Q: The target is a serine/threonine protein kinase from Gammaproteobacteria, and the binder is a nanobody, numbered sequentially along its chain.

Target: MGMISIYETGKMRVEIGNDEVVKIFKVRPRYKKRYNCEKLALLRLKGLSGFPEIIKYKDDDTTLTMTRLFGENKEQLSDEALQHLRLLVEKMLSAGVARHSLPERDLLIKGGKVSIVDFERVTLRGSPWSPMWLISKKVTRFHLLRLISRHNSALLSEKEKNKLAYFSNIREKLQVLKRLRSKGRKVWRSKTKPGEYTNKFESEKAKK

Starting nanobody: EVQLVESGGGLVQAGGSLRLSCVASGITIGNALMAWYRQPPGNERDWVATIEGEFTVYADSVKGRFTVSRDNAKNTLYLQMNSLEPEDTATYYCWDGENKIWGQGTLVTVSS

Here is the predicted structure of the unmutated complex.
């Protein structure tokens, strides 16, 4: 593997090669959970375009090797990218992988096509009818609607706009409750979490 | 010249069915990302469905009633609309996301 660049933080080391990315989860709180989450998610997504494809893994070293995806993070997504993302989200959910967020930093855009990266914090389907899975699907879809609304709300149906308003109200109430319960120190709050494997890492390097 | 031409619109009674066609010329639609939209009279454009390859997603308002398909031999995208309701009254547009092209639209009127 020809190594082009390295991105390293306290939580992980990412080695970017020509065609592969090696992600090493450093020993930190919950690192095995994050490693297993991403490994299992990528195994379910194998063979689906628009996602990194797992190549190999080493559990003892919490190391994942995956295909390199190309593209850029963009602040403004095109109508084509937004519609493509609808298809990717449904493919991901059908494979039993639901995301807790869908920020632009986790989206790589190339030629109007979207790829989704970073699967260390996902919900994996156990039972298709479990309340946890059903809620996780709704959360993933809510974030999709919110993202589309930020870029071009004209692409949403009227029913989707109504659902967005309804779930936004629920989410706000839950965030208030979460803040009331949890007031601990934010020692682990990271401002360096990459939104994409390839362009985020390359973009972070270029900024320096 | 590259264009998309919709046809098959018309007047239909509630509960009826209609099939819209979107014929592409100057391009090959293949497995391209394409969509159907509609614009009800006096309202904003409303997303209906999106297709890429064999995978299709639908707006909740039409799921179970509408079906998108394509026939690559005829370079045509279809929208089969069943169990039509007055709320489905709109001008329907075909969209090619890769070439960023819209059709001219075809009017569907659903009477009660």
């Amino acid at each position: 593997m020809g190594m082009i660049s390295i991105y390293e933080t306290g939580k992980m080391r990412v080695e970017i090669g020509n065609d592969e990315v090696v992600k090493i989860f450093k020993v930190r709180p919950r690192y095995k959970k994050r490693y297993n989450c991403e490994k299992l998610a990528l195994l379910r997504l194998k063979g689906l375009s628009g996602f990194p494809e797992i190549i190999k893994y080493k559990d003892d070293d919490t190391t994942l090797t995956m295909t390199r995806l190309f593209g850029e993070n963009k602040e403004q997504l095109s109508d084509e990218a937004l519609q493509h993302l609808r298809l990717l989200v449904e493919k991901m959910l059908s494979a039993g992988v639901a995301r807790h967020s869908l920020p632009e930093r986790d989206l790589l855009i190339k030629g109007g096509k979207v790829s989704i990266v970073d699967f260390e914090r996902v919900t994996l389907r156990g039972s298709p009818w479990s309340p946890m899975w059903l809620i996780s699907k709704k959360v993933t879809r809510f974030h999709l609607l919110r993202l589309i609304s930020r870029h071009n709300s004209a692409l949403l149906s009227e029913k989707e706009k109504n659902k967005l308003a309804y779930f936004s109200n629920i989410r706000e109430k839950l965030q208030v409750l979460k803040r009331l319960r949890s007031k601990g120190r934010k020692v682990w709050r990271s401002k360096t979490k990459p939104g994409e494997y390839t362009n985020k890492f390359e973009s972070e390097k270029a900024k320096k | 010249e590259v264009q998309l031409v919709e046809s098959g619109g018309g007047l239909v009674q509630a509960g009826g069915s209609l099939r819209l066609s979107c014929v592409a010329s100057g391009i090959t639609i293949g497995n391209a990302l394409m969509a159907w939209y509609r614009q009800p009279p006096g309202n904003e454009r409303d997303w209906v469905a999106t297709i890429e390859g064999e995978f299709t997603v639908y707006a909740d308002s039409v799921k179970g009633r509408f079906t998108v398909s394509r026939d690559n031999a005829k370079n045509t995208l279809y929208l089969q609309m069943n169990s039509l309701e007055p709320e489905d009254t709109a001008t329907y547009y075909c969209w090619d996301g890769e070439n960023k092209i819209w059709g001219q639209g075809t009017l569907v009127t659903v009477s009660s």

Where do they meet?

A: Mainly along a target helix, where L87 lies among the polar and charged E80, Q83, H84, R86, E90 and K91. Nearby loops, the strand residue K113 and the stretch around S157 to E160 border the site. All structures and outcomes here are computed predictions, not laboratory measurements.

Q: What does K100R, in the binder's CDR3, do?

A: It gives a far poorer predicted binder. K100 forms a salt bridge with target E80. Arginine keeps the positive charge, but this variant cannot be placed reliably on the target, so the contacts offer no explanation. The starting design remains the reference, the best so far.

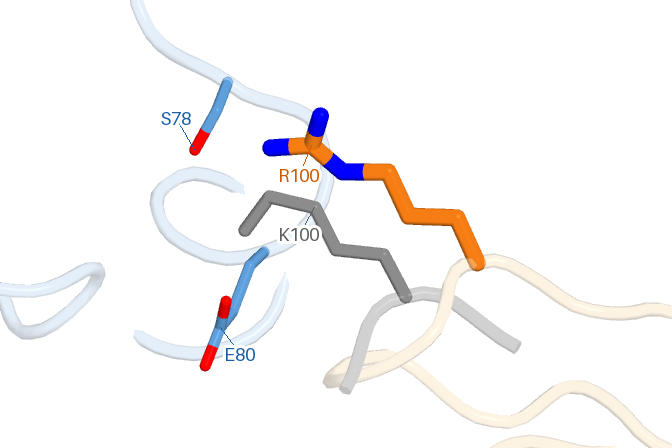
K100R near target S78 and E80, with the old side chain gray, the new one orange and target residues blue. Each close-up shows one of several predicted models, with close polar atoms joined by dashes; the description keeps to bonds found in a majority of the models.

Q: And T56S, in CDR2?

A: This change is expected to help, and it enters the reference. Serine lacks threonine's methyl group, but either residue only grazes target L87. Elsewhere, binder E98 loses its salt bridge to target K113. Neither observation accounts for the gain.

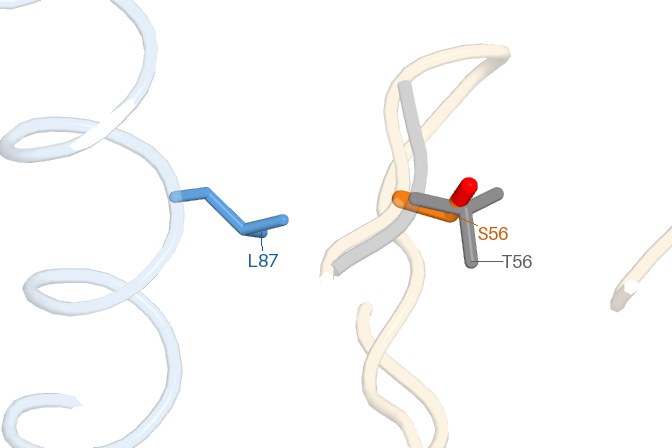
T56S beside target L87.

Q: What about F55D, next door?

A: Predicted binding is about the same, so F55 stays. Its ring rests against target L87, E90 and K91, whereas aspartate forms a salt bridge with K91. Binder E98 also regains its bridge to target K113, so charge pairing may offset the lost packing.

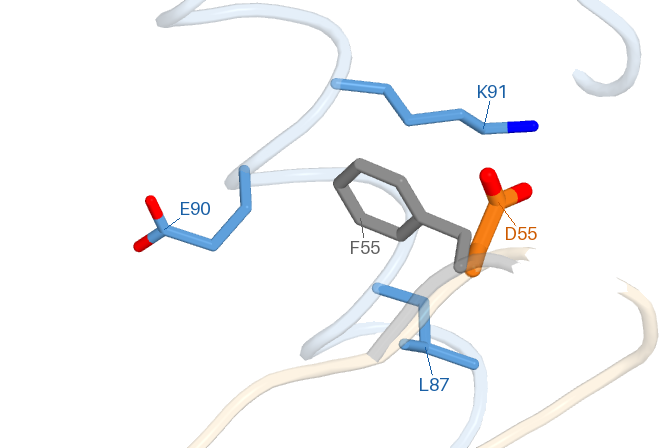
F55D with target L87, E90 and K91.

Q: How does a larger ring fare, with F55W?

A: The variant is predicted to be roughly level with the reference and is not kept. Tryptophan lies against target K91 and S94, giving up L87 and E90. The extra bulk seems to move the contact along the helix without improving it.

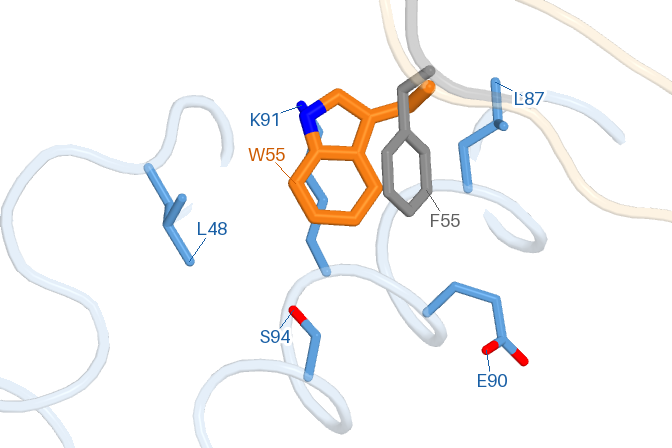
F55W among target L48, L87, E90, K91 and S94.

Q: What happens with G97F, in CDR3?

A: It makes a better predicted binder and becomes the reference. Glycine hardly reaches target E80, while phenylalanine lies against E80 and K113, plausibly covering the carbon portions of those charged side chains.

The pose also shifts. Binder L33 leaves target E80 and Q83 for K113, and binder Y37 loses its hydrogen bond to Q83. Binder W47 now meets Q83, and binder E52 hydrogen-bonds to target S49. The benefit may come from this rearrangement as well as the ring.

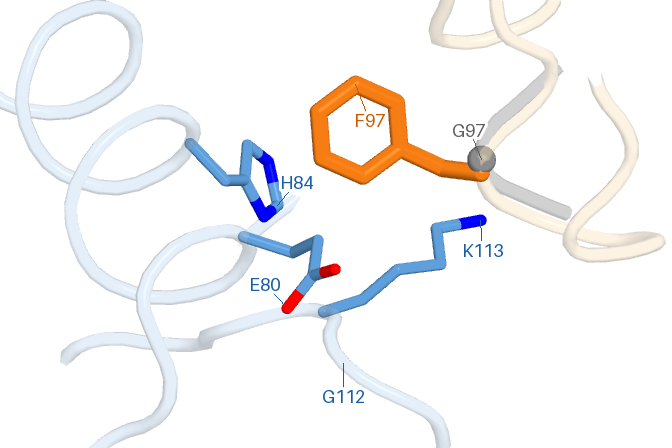
G97F with target E80, H84, G112 and K113, the old binder laid onto the new pose.

Q: What does I51V do in CDR2?

A: It is expected to help, and joins T56S and G97F in the reference. Both side chains merely brush target L87, and binder E52 stops packing against that leucine. The smaller valine might let CDR2 settle differently, but the contacts do not show why it is favored.

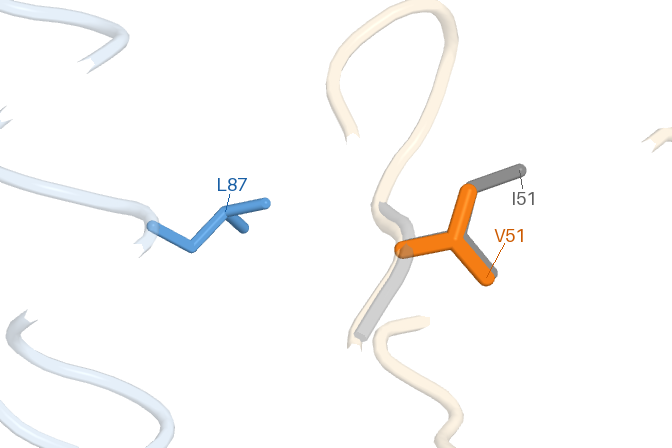
I51V beside target L87.

Q: And E98D, in CDR3?

A: It makes little predicted difference, so E98 stays. Both acids form a salt bridge with target K113, which suggests that the flexible lysine accommodates either length. Binder E52 also regains contact with target L87.

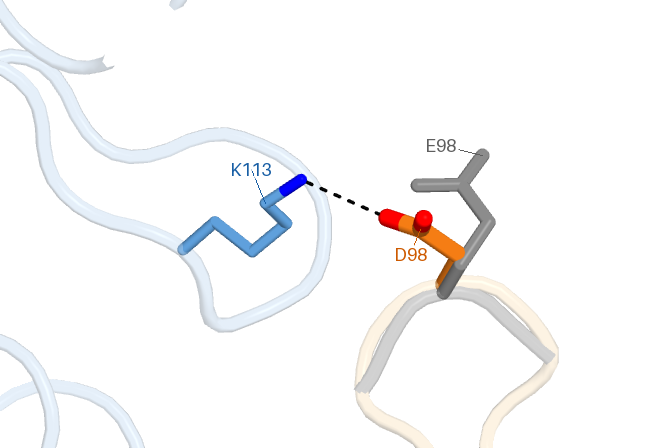
E98D with target K113.

Q: How does F55T compare?

A: It is a much poorer predicted binder. In the current pose, F55 nestles against target L48, L87 and K91. Threonine retains L87 and K91 but loses L48, so it is probably too short to span the hydrophobic patch between helix and loop.

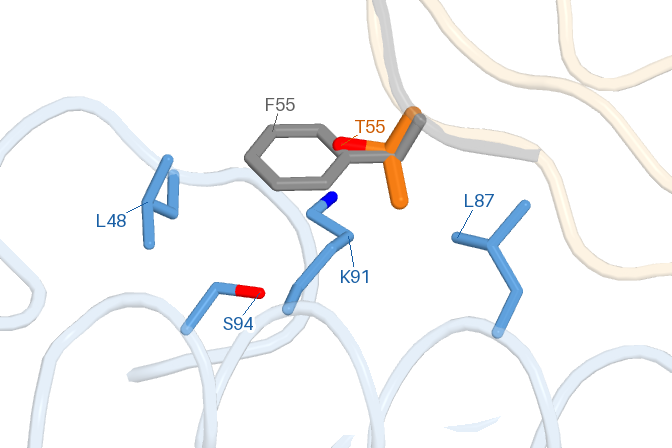
F55T among target L48, L87, K91 and S94.

Q: What about L33V, in CDR1?

A: The prediction is essentially unchanged, and the reference keeps L33. Leucine touches target H84 and K113, while the shorter valine retains only H84. Reaching K113 from this position appears dispensable, perhaps because binder F97 and E98 already engage it.

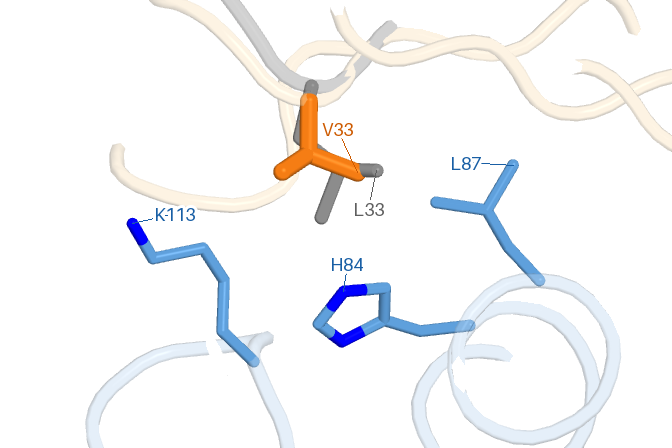
L33V with target H84, L87 and K113.

Q: What does F55H do?

A: It is expected to hurt. Histidine stays against target K91 but loses phenylalanine's contacts with L48 and L87. A smaller, more polar ring seems a poor match for those leucines, even though it is aromatic.

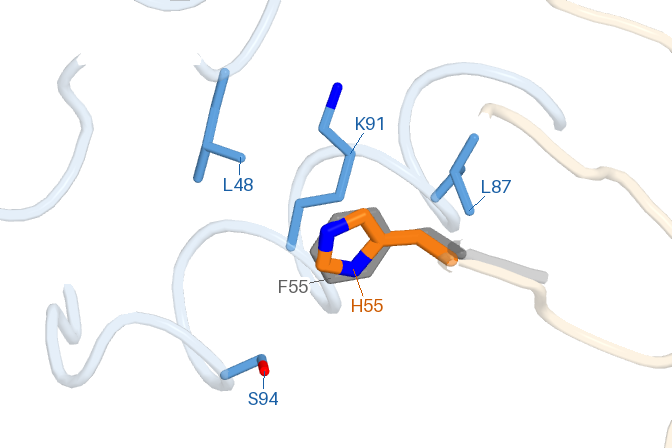
F55H among target L48, L87, K91 and S94.

Q: And S56I?

A: Predicted binding holds about steady, and S56 remains. Serine's faint touch on target L87 gives way to no consistent target contact, while binder E52 picks up L87. The added hydrophobic bulk apparently finds nothing on the target to cover.

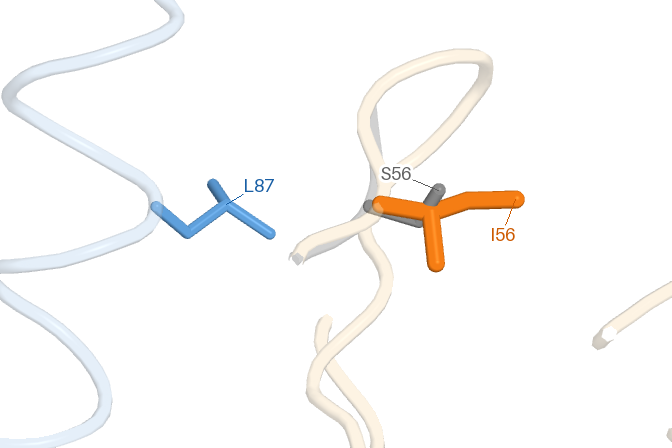
S56I beside target L87.

Q: How does L33Q fare?

A: This variant is a far poorer predicted binder. Glutamine preserves leucine's packing with target H84 and K113 and adds hydrogen bonds to S49 and H84, so the contacts alone do not explain the drop. One possibility is that those bonds fail to repay the cost of stripping water from the amide.

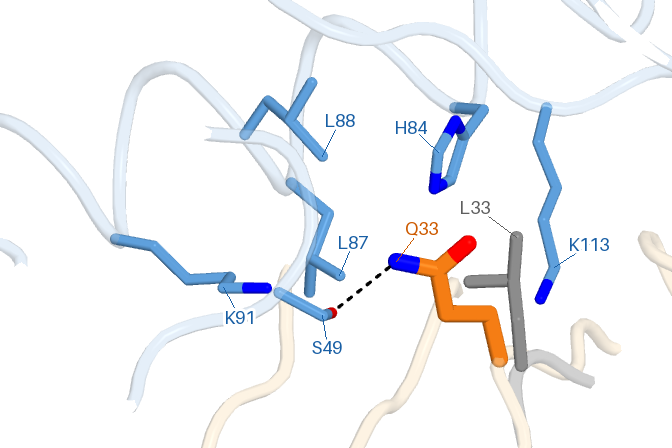
L33Q among target S49, H84, L87, L88, K91 and K113.

Q: What about S56A?

A: It is expected neither to help nor to hurt, and is not carried forward. Alanine skims target L87 as serine does, and binder E52 again meets that leucine. The serine hydroxyl therefore seems unnecessary.

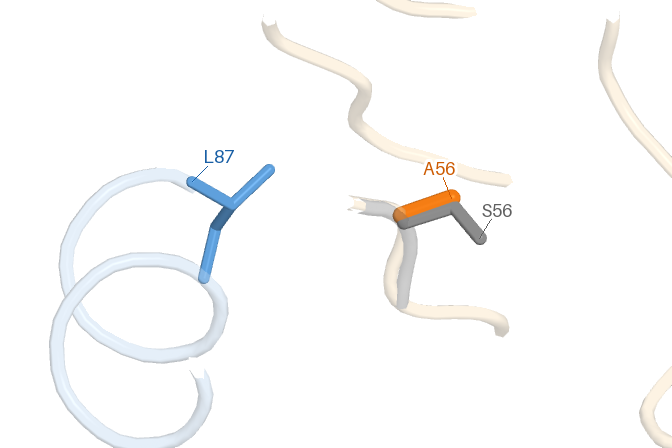
S56A beside target L87.

Q: What happens with L33W?

A: It is expected to hurt badly. Tryptophan keeps target H84 and K113 and extends to E80 and G112. Around it, binder E52 trades its hydrogen bond with target S49 for one with H84 and pairs with K113, which loses its bridge to binder E98. Binder D60 moves its packing from target S157 to K159. The large ring may crowd its neighbors into a less favorable arrangement.

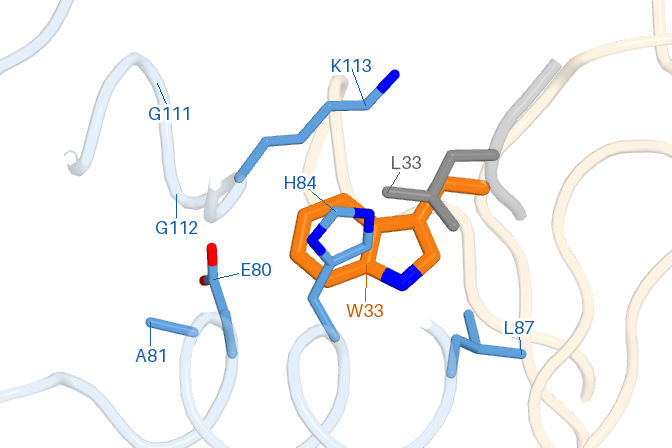
L33W among target E80, A81, H84, L87, G111, G112 and K113.

Q: And F55M?

A: The result is a much poorer predicted binder. Methionine lies along target E90 and K91, leaving L48 and L87, which phenylalanine covers. Hydrophobic character alone seems insufficient here, and the flat, rigid shape of the ring probably matters.

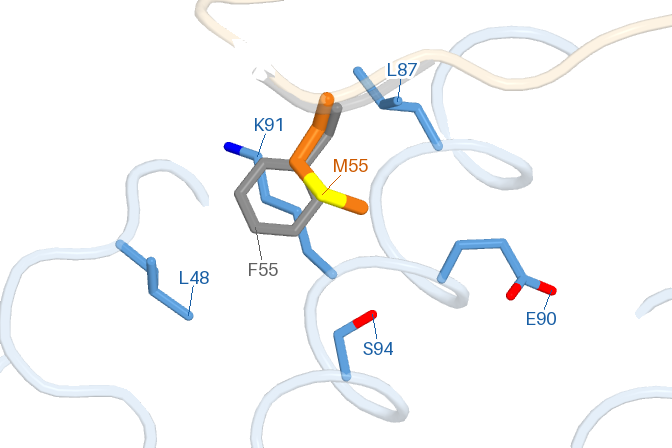
F55M among target L48, L87, E90, K91 and S94.

Q: How does V51L compare?

A: Leucine makes a poorer predicted binder. Like valine, it scarcely meets target L87. Binder E52 returns to L87, but that also happens in neutral variants, so it is an unconvincing cause. Since valine outperforms both isoleucine and leucine, size within the binder may be what counts.

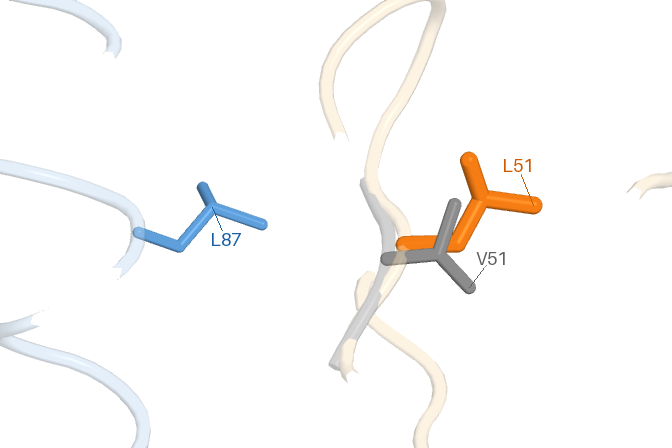
V51L beside target L87.

Q: What does F55R do?

A: This change is expected to hurt greatly. The variant has no dependable pose to compare with phenylalanine's fit against target L48, L87 and K91. A positive charge beside leucines and a lysine is plausibly unfavorable, though that is an inference from chemistry alone.

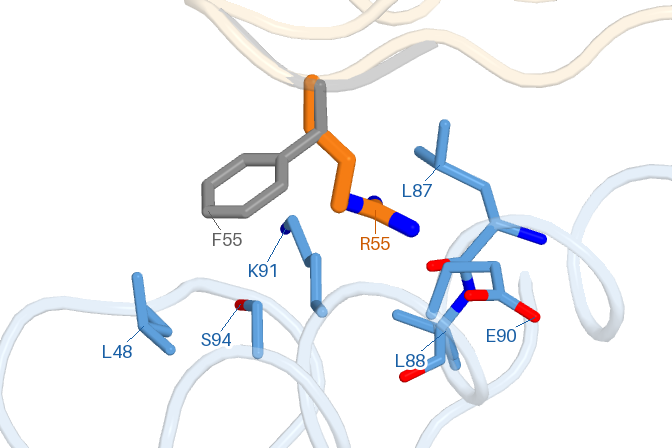
F55R laid onto the earlier design's pose, with target L48, L87, L88, E90, K91 and S94.

Q: And the opposite charge, F55E?

A: It too is a far poorer predicted binder. Glutamate lies against target K91 and forms a salt bridge with it, but loses L48 and L87. The pose shifts, restoring some starting contacts: binder Y37 with target Q83, binder W47 with target E160, and binder E52 with target H84 in place of S49.

F55D is neutral on an earlier reference, before G97F and I51V, where F55 does not rest on L48. The ring may matter more once it does, although the acids are not compared on the same background.

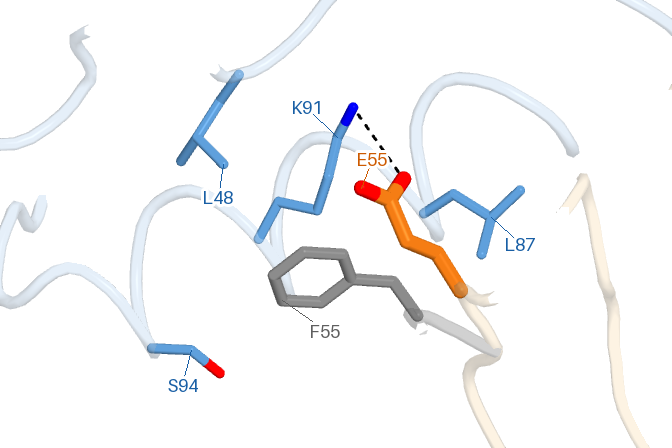
F55E among target L48, L87, K91 and S94.

Q: Which design comes out best overall?

A: T56S+G97F+I51V, a far better predicted binder than the start, with a confidently modelled interface.

Its sequence: EVQLVESGGGLVQAGGSLRLSCVASGITIGNALMAWYRQPPGNERDWVATVEGEFSVYADSVKGRFTVSRDNAKNTLYLQMNSLEPEDTATYYCWDFENKIWGQGTLVTVSS

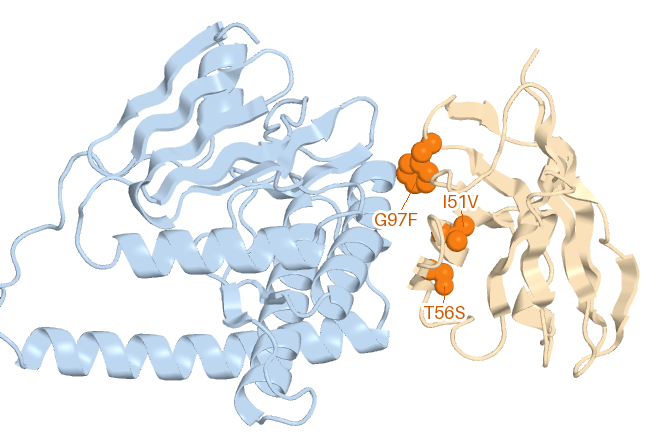
The final complex, with the target pale blue, the binder pale orange and the side chains from I51V, T56S and G97F as orange spheres.

Q: So what does this target want from a binder?

A: The predictions favor hydrophobic cover along the helix and its edges. Binder F55 spans target L48, L87 and K91, with binder T50 and V57 also on L87 and framework W47 against target Q83 and R86. In CDR3, an aromatic F97 covers target E80, H84 and K113. Binder position 33 suits a modest aliphatic side chain, leucine or valine, against H84.

Polar contacts surround this packing. Binder E52 meets target S49 and K91, and either acid at binder position 98 pairs with target K113. Valine is preferred at binder position 51, while 56 accepts serine, alanine or isoleucine, though neither position makes much target contact.

The predictions argue against replacing F55 in the final pose, against glutamine or tryptophan at 33 and leucine at 51, and, on the starting design, against arginine at 100. An added hydrogen bond or salt bridge is not enough reason to give up a well-fitted hydrophobic side chain at this site.